# Sequence changes in a minibinder against the chromosome partitioning protein ParB

Target, chromosome partitioning protein ParB from Eubacteriales (possibly a single domain of it): MDEGRIALTPAVELSYLTHEEQQALLNEIEYADATPSLSQAQRLRGFSRQGRLNADVIFAVMSEEKANQKEQIRFPKEEIQKYFPKSYTGKDMQNTILKLLEKWQRQRERNAREER

Starting design, a 72-residue minibinder: SSVENYETTLKLFKIYLKKLKSSGKKGKSVKFGLKHIEPYVERVKEAAKESGEKELAEIAEKLLELLKEVLA

Co-folded model of the target and the binder:
Amino acid sequence: MDEGRIALTPAVELSYLTHEEQQALLNEIEYADATPSLSQAQRLRGFSRQGRLNADVIFAVMSEEKANQKEQIRFPKEEIQKYFPKSYTGKDMQNTILKLLEKWQRQRERNAREER
Amino acid sequence: SSVENYETTLKLFKIYLKKLKSSGKKGKSVKFGLKHIEPYVERVKEAAKESGEKELAEIAEKLLELLKEVLA
């Protein structure tokens, strides 16, 4: 096995996914701001061969390293999606949630000062 | 369709190549890894031209230019 092959082997592994699987993966790459490692790409291909690869599995596989490094907060998609139009992507929902949390934090800080 | 599959595959290749270029990593290992990607992209370019898929052919051509930049 050639060493240079390892640097780009994740991309080659992912080329074997179906179009729909690749699009779901592209969405997750954008959401997580991270690309699959070789190990993750091999696992994704394995699930694809079984016909079991979907957005939820992609999220789980890519989240494992983050879970090992730091704790994450996860929500059922249906509990979040119900507050947003169906046309909202996961990125759209994430961006909006973060903006709302920033506004909420500023208001908490203002309220704490004015408590006097 | 196979056109849509080629397009998403090229997008994945582009993402990994851009990360590699911005990382500043160079050397024989980078060049050797690219030898698997380059023939694929060349085949997609030629297939897109033969089928009249102008947008796909343009995407493939731009990706080949990025490959040259990574190799430079």

All structures and binding effects described here are computed; none has been measured.

## Helix 1 beside His19 and the Thr35 loop

The first variant carries a single change, N5L, near the start of the binder's helix 1. In the starting design, which is the first working design, the binder's Asn5 packs against the target's His19. The change is predicted to strengthen binding, and Leu5 is carried forward. Leu5 still rests on His19, so the contact is the same in kind; a likely reason for the gain is that leucine buries more greasy surface there than polar asparagine.

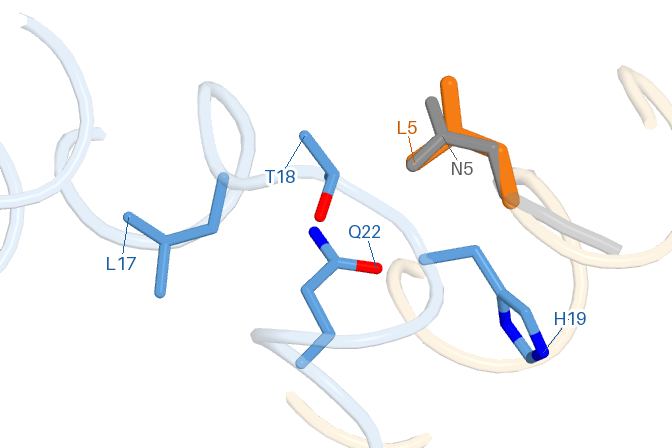
N5L on the binder, with the old side chain in gray, the new one in orange and the target's Leu17, Thr18, His19 and Gln22 in blue. Only one of the repeated predictions is pictured each time, with dashes for its possible hydrogen bonds; some don't hold up in repeat predictions, and the text doesn't count them.

The next variant combines E4D/Y16H/K19R/F32L. In the binder, Glu4 lies on the target's His19 and hydrogen-bonds to it through its backbone. Tyr16 packs among the target's Pro10, Ala11, Leu14 and Thr35, and its side chain bonds to the backbone of Pro36. Lys19 hydrogen-bonds to Thr35, while Phe32, on helix 2, has no steady contact. Predicted affinity falls sharply, and the working design stays as it was. The model no longer places the binder with confidence, so no new contacts can be read. Replacing Tyr16 with the smaller, more polar histidine may contribute, but the four effects cannot be separated.

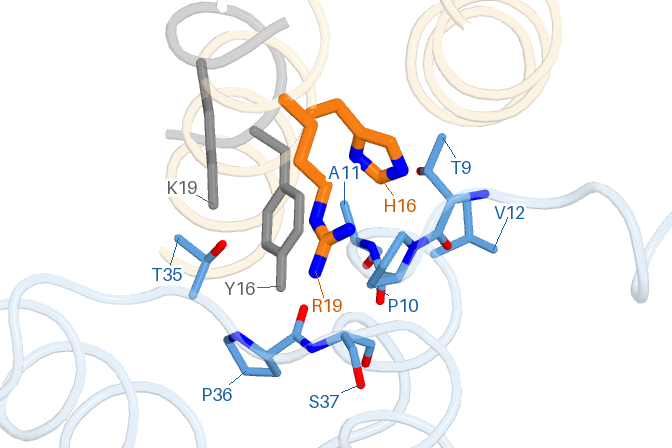
Y16H and K19R laid onto the earlier design's pose, near the target's Thr9, Pro10, Ala11, Val12, Thr35, Pro36 and Ser37.

## Helix 2 near Val12, and the middle of helix 1

H36W changes a helix 2 residue of the binder, His36, which only grazes the target's Val12. The calculation sees essentially no difference, and His36 is kept. Trp36 does pack properly on Val12, yet this added contact brings no predicted benefit, and the contacts do not show why.

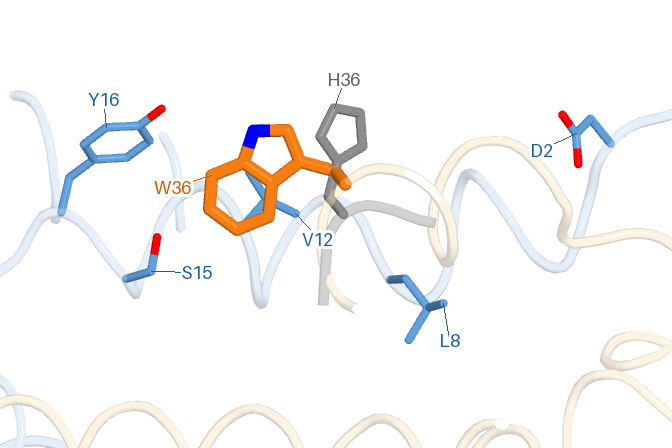
H36W on the binder's helix 2, with the target's Asp2, Leu8, Val12, Ser15 and Tyr16.

F13L addresses the binder's Phe13, in the middle of helix 1, where the ring packs on the target's Ala11 and Ser15. The variant underperforms the working design in silico by a wide margin and is dropped. The binding arrangement itself becomes uncertain in the model. Leucine is greasy too, but it is smaller and has no aromatic ring, which probably leaves this spot poorly filled.

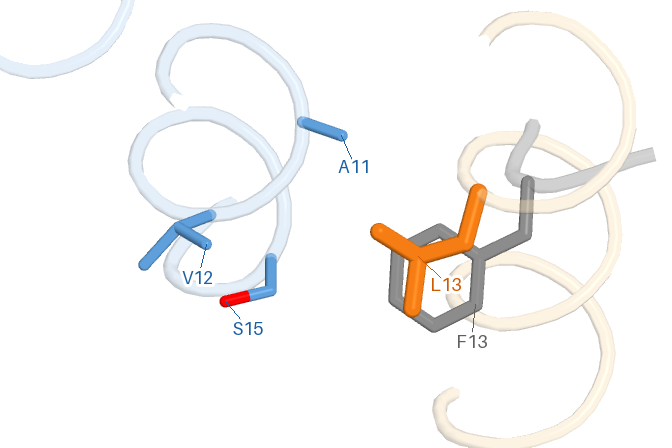
F13L on the binder's helix 1, with the target's Ala11, Val12 and Ser15.

Another variant joins E4V/L5K/L12N/Y16G, all on helix 1. Before the changes, the binder's Glu4 and Leu5 both sit on the target's His19, Leu12 packs on Leu14, Gln22 and Leu26, and Tyr16 holds its place by Pro10, Ala11, Leu14, Thr35 and Pro36. The calculation strongly disfavors the set, and the working design is unchanged. No dependable pose remains. Glycine has no side chain to replace the tyrosine, and asparagine is a polar substitute for a greasy leucine; either could hurt, though the blame cannot be divided.

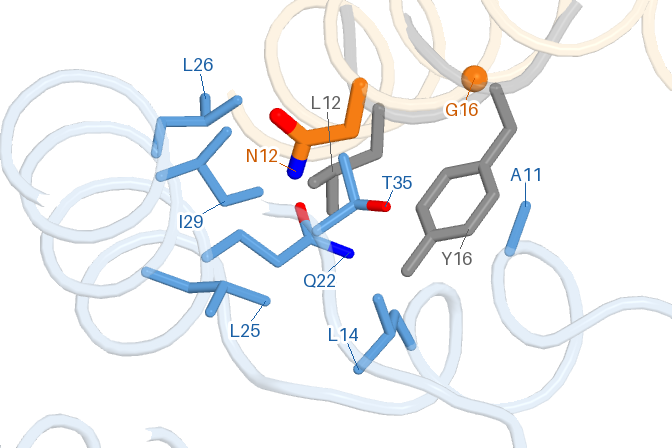
Y16G and L12N laid onto the earlier design's pose, near the target's Ala11, Leu14, Gln22, Leu25, Leu26, Ile29 and Thr35.

## The Thr35 edge and the Gln22 side

K19R/L20F pairs two neighbors toward the end of helix 1. The binder's Lys19 hydrogen-bonds to the target's Thr35; Leu20 makes no steady contact. Predicted affinity falls, clearly though not drastically, and neither change is kept. Arg19 forms a salt bridge with the target's Asp33 and packs on Thr35, while Phe20 still finds no steady partner. These contacts do not explain the loss, and the pair leaves open which change is responsible.

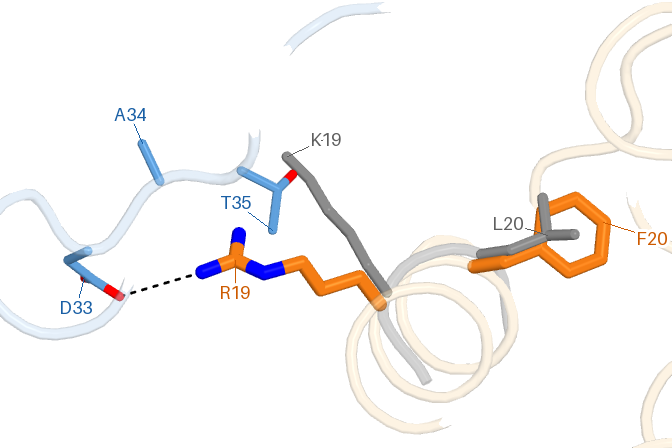
K19R and L20F on the binder's helix 1, with the target's Asp33, Ala34 and Thr35.

K11R swaps one positively charged residue for another at a point where the binder's Lys11 packs on the target's Leu26. Predicted binding is practically unaltered, and Lys11 remains in the working design. Arg11 keeps the Leu26 contact and adds a hydrogen bond to the target's Gln23. The retained charge and long side chain probably explain why the swap is tolerated.

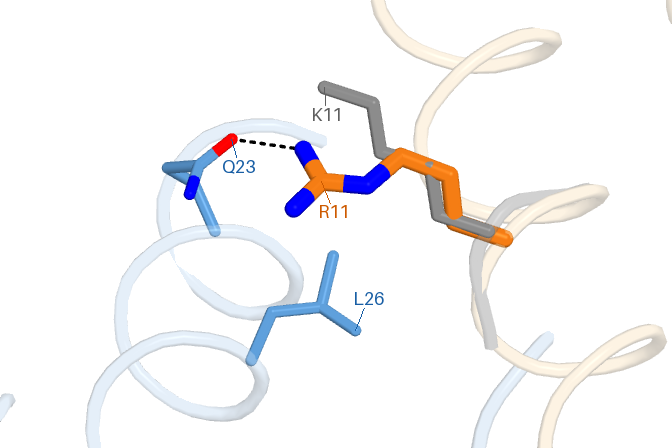
K11R on the binder's helix 1, with the target's Gln23 and Leu26.

T8A trims the binder's Thr8, which hydrogen-bonds to the target's His19 and Gln22 and packs on Gln22 and Leu26. The variant is predicted to weaken binding severely and is not adopted. Ala8 still touches Gln22, but the hydrogen bonds and the Leu26 contact are gone. Alanine has no hydroxyl group, which plausibly accounts for much of the loss.

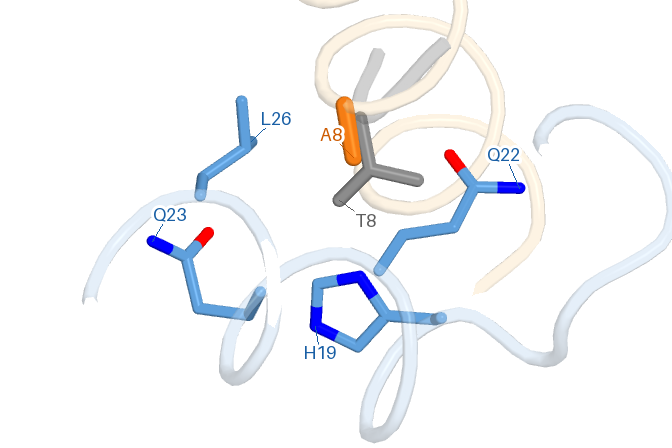
T8A on the binder's helix 1, with the target's His19, Gln22, Gln23 and Leu26.

T8E/T9H/K11W/G33N changes three helix 1 residues and one on helix 2. The binder's Thr8 and Lys11 have the contacts just described. Thr9 packs on the target's Ser15 and bonds to Gln22 through both backbone and side chain, and Gly33 lies loosely by Leu8 and Val12. In silico, this combination falls far behind the working design, which stands. The modelled interface loses its definition. Glutamate and histidine are both bulkier than threonine and may crowd the site, but the result belongs to all four changes together.

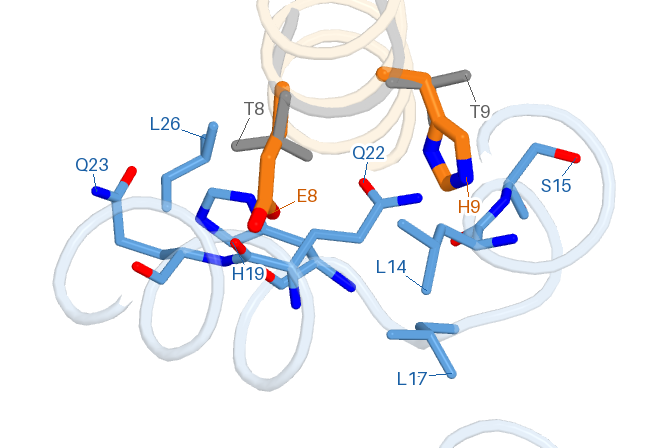
T8E and T9H laid onto the earlier design's pose, near the target's Leu14, Ser15, Leu17, His19, Gln22, Gln23 and Leu26.

E4A/T9S shortens two side chains: the binder's Glu4, beside the target's His19, and Thr9, between Ser15 and Gln22. The pair is heavily disfavored by the calculation, so both original residues stay. Ala4 retains the packing and backbone hydrogen bond to His19, and Ser9 retains its bonds to Gln22 but no longer packs on Ser15. Serine lacks threonine's methyl group, which fits that lost contact, although so large a drop is not fully explained by it.

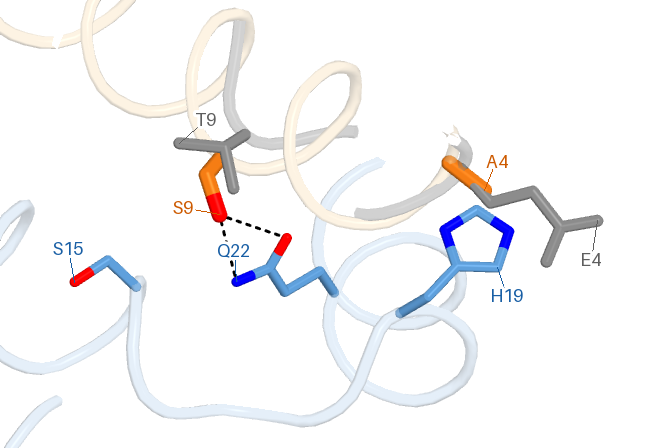
T9S and E4A on the binder's helix 1, with the target's Ser15, His19 and Gln22.

## Phe13 and its neighbors along helix 1

F13I/K19V alters two more helix 1 residues. The binder's Phe13 packs on the target's Ala11 and Ser15, and Lys19 hydrogen-bonds to Thr35. Predicted affinity drops steeply, and the working design does not change. The model gives no trustworthy placement. Isoleucine lacks the aromatic ring, and valine's side chain cannot form a hydrogen bond to Thr35; which matters more is not settled by this pair.

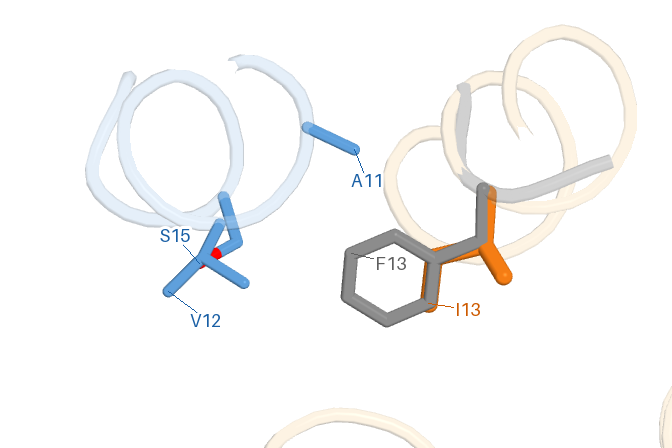
F13I laid onto the earlier design's pose, near the target's Ala11, Val12 and Ser15.

K11Q/I15K/Y16S/F32V spreads across both helices. The binder's Lys11 packs on the target's Leu26, Ile15 brushes Leu26 and Thr35, Tyr16 fills its site around Pro10, Ala11, Leu14 and Thr35 while bonding to Pro36, and Phe32 has no steady contact. The variant does much worse than the working design in the calculation and is set aside. Its binding pose cannot be resolved. Serine is far smaller than tyrosine and has no ring, a probable handicap at position 16, but the share of each change is unknown.

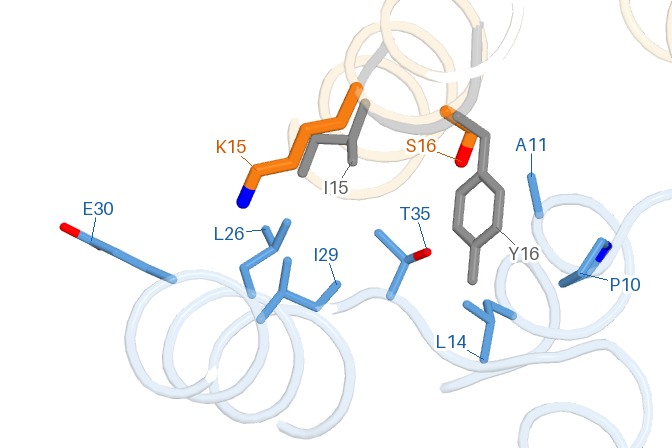
Y16S and I15K laid onto the earlier design's pose, near the target's Pro10, Ala11, Leu14, Leu26, Ile29, Glu30 and Thr35.

## Helix 2 and the loop between the helices

V30D/H36F changes two helix 2 residues. The binder's Val30 has no steady contact, and His36 only skims the target's Val12. The pair is favored by the calculation, and both changes enter the working design. Phe36 now packs on Val12, while Asp30 lightly touches Thr9. A greasy ring against valine is a sensible pairing, but H36W made a similar contact without gain, so the credit must be shared between the two changes.

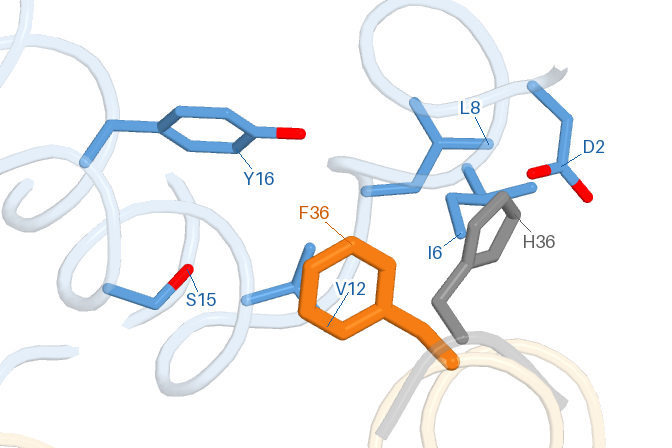
H36F on the binder's helix 2, with the target's Asp2, Ile6, Leu8, Val12, Ser15 and Tyr16.

L20F/K25G/G33A/L34I covers the end of helix 1, the connecting loop and helix 2. In the working design, the binder's Leu20, Lys25 and Leu34 have no steady contacts, and Gly33 barely reaches the target's Thr9 and Val12. The variant outperforms that design in silico, and all four changes are carried forward. Phe20, Ala33 and Ile34 now pack on the target's Leu8, with Ala33 also on Thr9, and Gly25 forms a backbone hydrogen bond to Arg5. Elsewhere in the binder, Ser23 packs on Arg5 and bonds through its side chain to the backbone of Ile6; Lys19 gains packing on Ile6 but loses its hydrogen bond to Thr35. More greasy surface around Leu8 probably helps, though no single change can claim the gain.

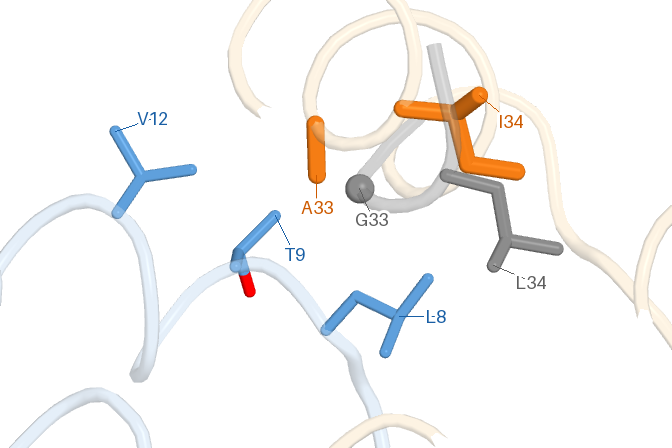
G33A and L34I on the binder's helix 2, with the target's Leu8, Thr9 and Val12.

## Both helices around Leu8 and Ile6

F13M/I15W/K19N/S23W lies wholly on helix 1. The binder's Phe13 packs on the target's Ala11 and Ser15, Ile15 brushes Leu26 and Thr35, Lys19 packs on Ile6 and Thr35, and Ser23 holds Arg5 and Ile6. Binding is predicted to weaken greatly, and nothing is adopted. The interface can no longer be modelled reliably. Methionine has no ring, and tryptophan is much larger than serine and lacks its hydroxyl; either may contribute.

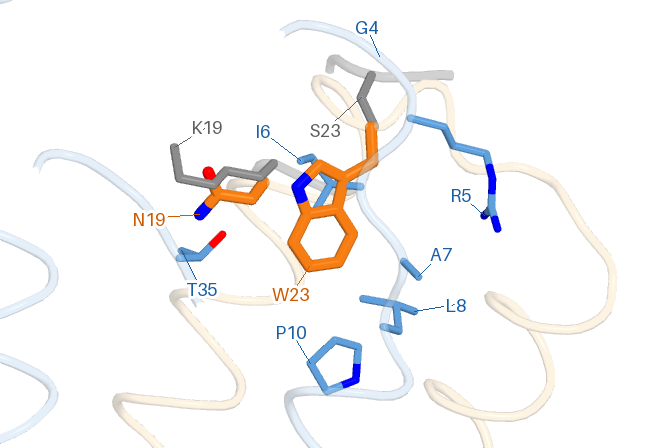
S23W and K19N laid onto the earlier design's pose, near the target's Gly4, Arg5, Ile6, Ala7, Leu8, Pro10 and Thr35.

Y16V/G25D/S29H/A33I involves both helices and the loop. The binder's Tyr16 occupies its usual site by Pro10, Ala11, Leu14, Thr35 and Pro36 of the target. Gly25 makes its backbone bond to Arg5, Ser29 grazes Thr9, and Ala33 packs on Leu8 and Thr9. The calculation ranks this combination far below the working design, which is retained. The predicted pose falls apart. Valine has neither the ring nor the hydroxyl of tyrosine, a plausible part of the cause among four changes.

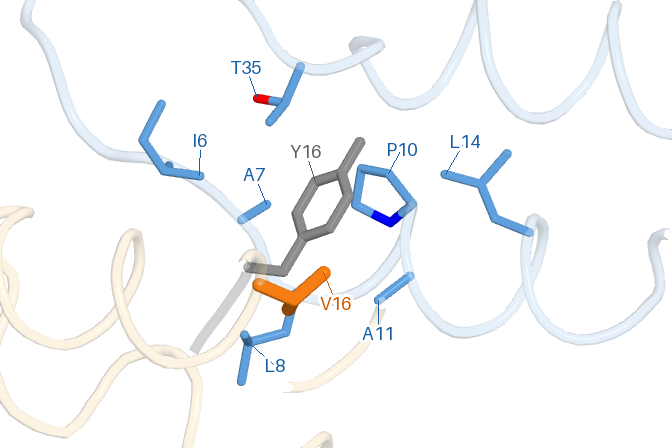
Y16V laid onto the earlier design's pose, near the target's Ile6, Ala7, Leu8, Pro10, Ala11, Leu14 and Thr35.

E4H tests the binder's Glu4 alone, where it packs on the target's His19 and bonds to it through the backbone. Predicted affinity holds level, and Glu4 is kept. His4 preserves both contacts. Since the hydrogen bond comes from the backbone, it need not depend on the side chain, which probably explains the tolerance.

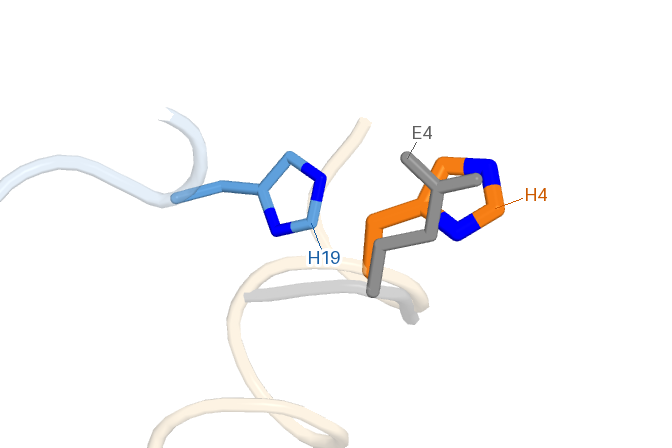
E4H at the start of the binder's helix 1, with the target's His19.

F13I, this time by itself, again replaces the Phe13 ring that packs on the target's Ala11 and Ser15. The variant is predicted to bind far more weakly, and Phe13 stays. Ile13 barely meets Ala11 and loses Ser15. Its smaller, non-aromatic side chain likely fills the site poorly, as with leucine.

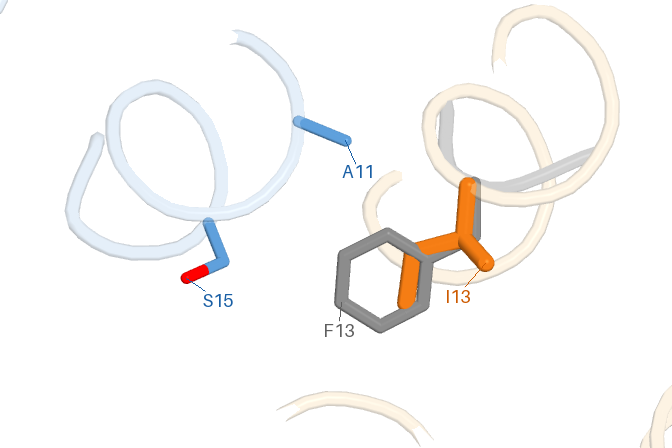
F13I on the binder's helix 1, with the target's Ala11 and Ser15.

L17H replaces the binder's Leu17, which packs on the target's Leu8. The calculation disfavors it strongly, and the working design is left unchanged. His17 has no steady contact. Nearby, the binder's Phe20 loses Leu8, Lys19 loses Ile6 and Phe13 trades Ser15 for Val12, while Ile37 gains Val12. Polar histidine is probably a poor match for greasy Leu8.

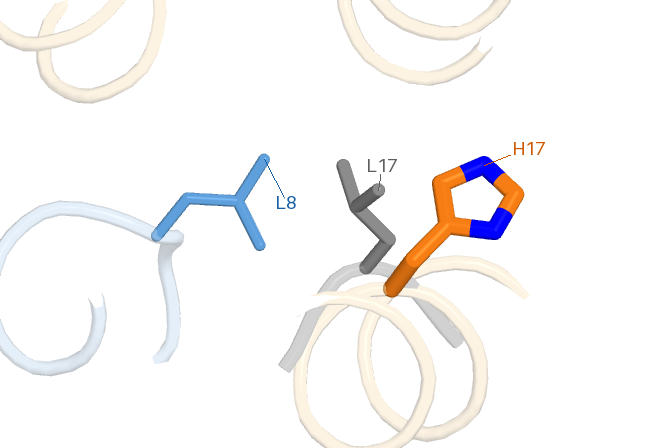
L17H on the binder's helix 1, with the target's Leu8.

## The complete interface

The best design overall is the one that took up L20F/K25G/G33A/L34I, on top of N5L and V30D/H36F. Its predicted affinity is far above the starting design's, and its interface is modelled with confidence.

Final design: SSVELYETTLKLFKIYLKKFKSSGGKGKSDKFAIKFIEPYVERVKEAAKESGEKELAEIAEKLLELLKEVLA

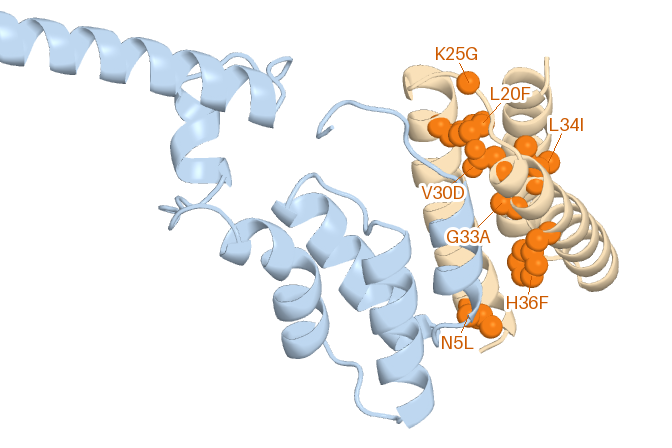
The whole final complex, with the target in pale blue, the binder in pale orange and the side chains that differ from the start as orange spheres.

## What this target wants from a binder

The predictions favor a helix 1 that presents a phenylalanine at position 13 to the target's Ala11 and Ser15. Leucine and isoleucine each fail there alone, so greasiness without the ring is not enough. Position 17 needs a greasy side chain such as leucine against Leu8, and histidine should be avoided. Position 8 wants threonine, whose contacts with His19, Gln22 and Leu26 are not matched by alanine.

Other preferences are less certain because changes came together. Tyr16 appears valuable beside Pro10, Ala11, Leu14, Thr35 and Pro36: every variant that replaced it fared much worse, but always with other changes. Thr9, Leu12 and Ser23 likewise look best left alone. Near His19, leucine suits position 5, while position 4 tolerates histidine as well as glutamate. Position 11 accepts either lysine or arginine over Leu26.

On helix 2 and the loop, the favored combination puts Phe36 on Val12, Ala33 and Ile34 on Leu8, and Gly25 beside Arg5, with Phe20 of helix 1 also on Leu8. In the final model, Asp30 forms a salt bridge with Arg5, a natural pairing of opposite charges. These gains arrived in groups, so they are best treated as a set. Above all, the predictions advise against trading the well-packed greasy and aromatic residues of helix 1 for small or polar ones.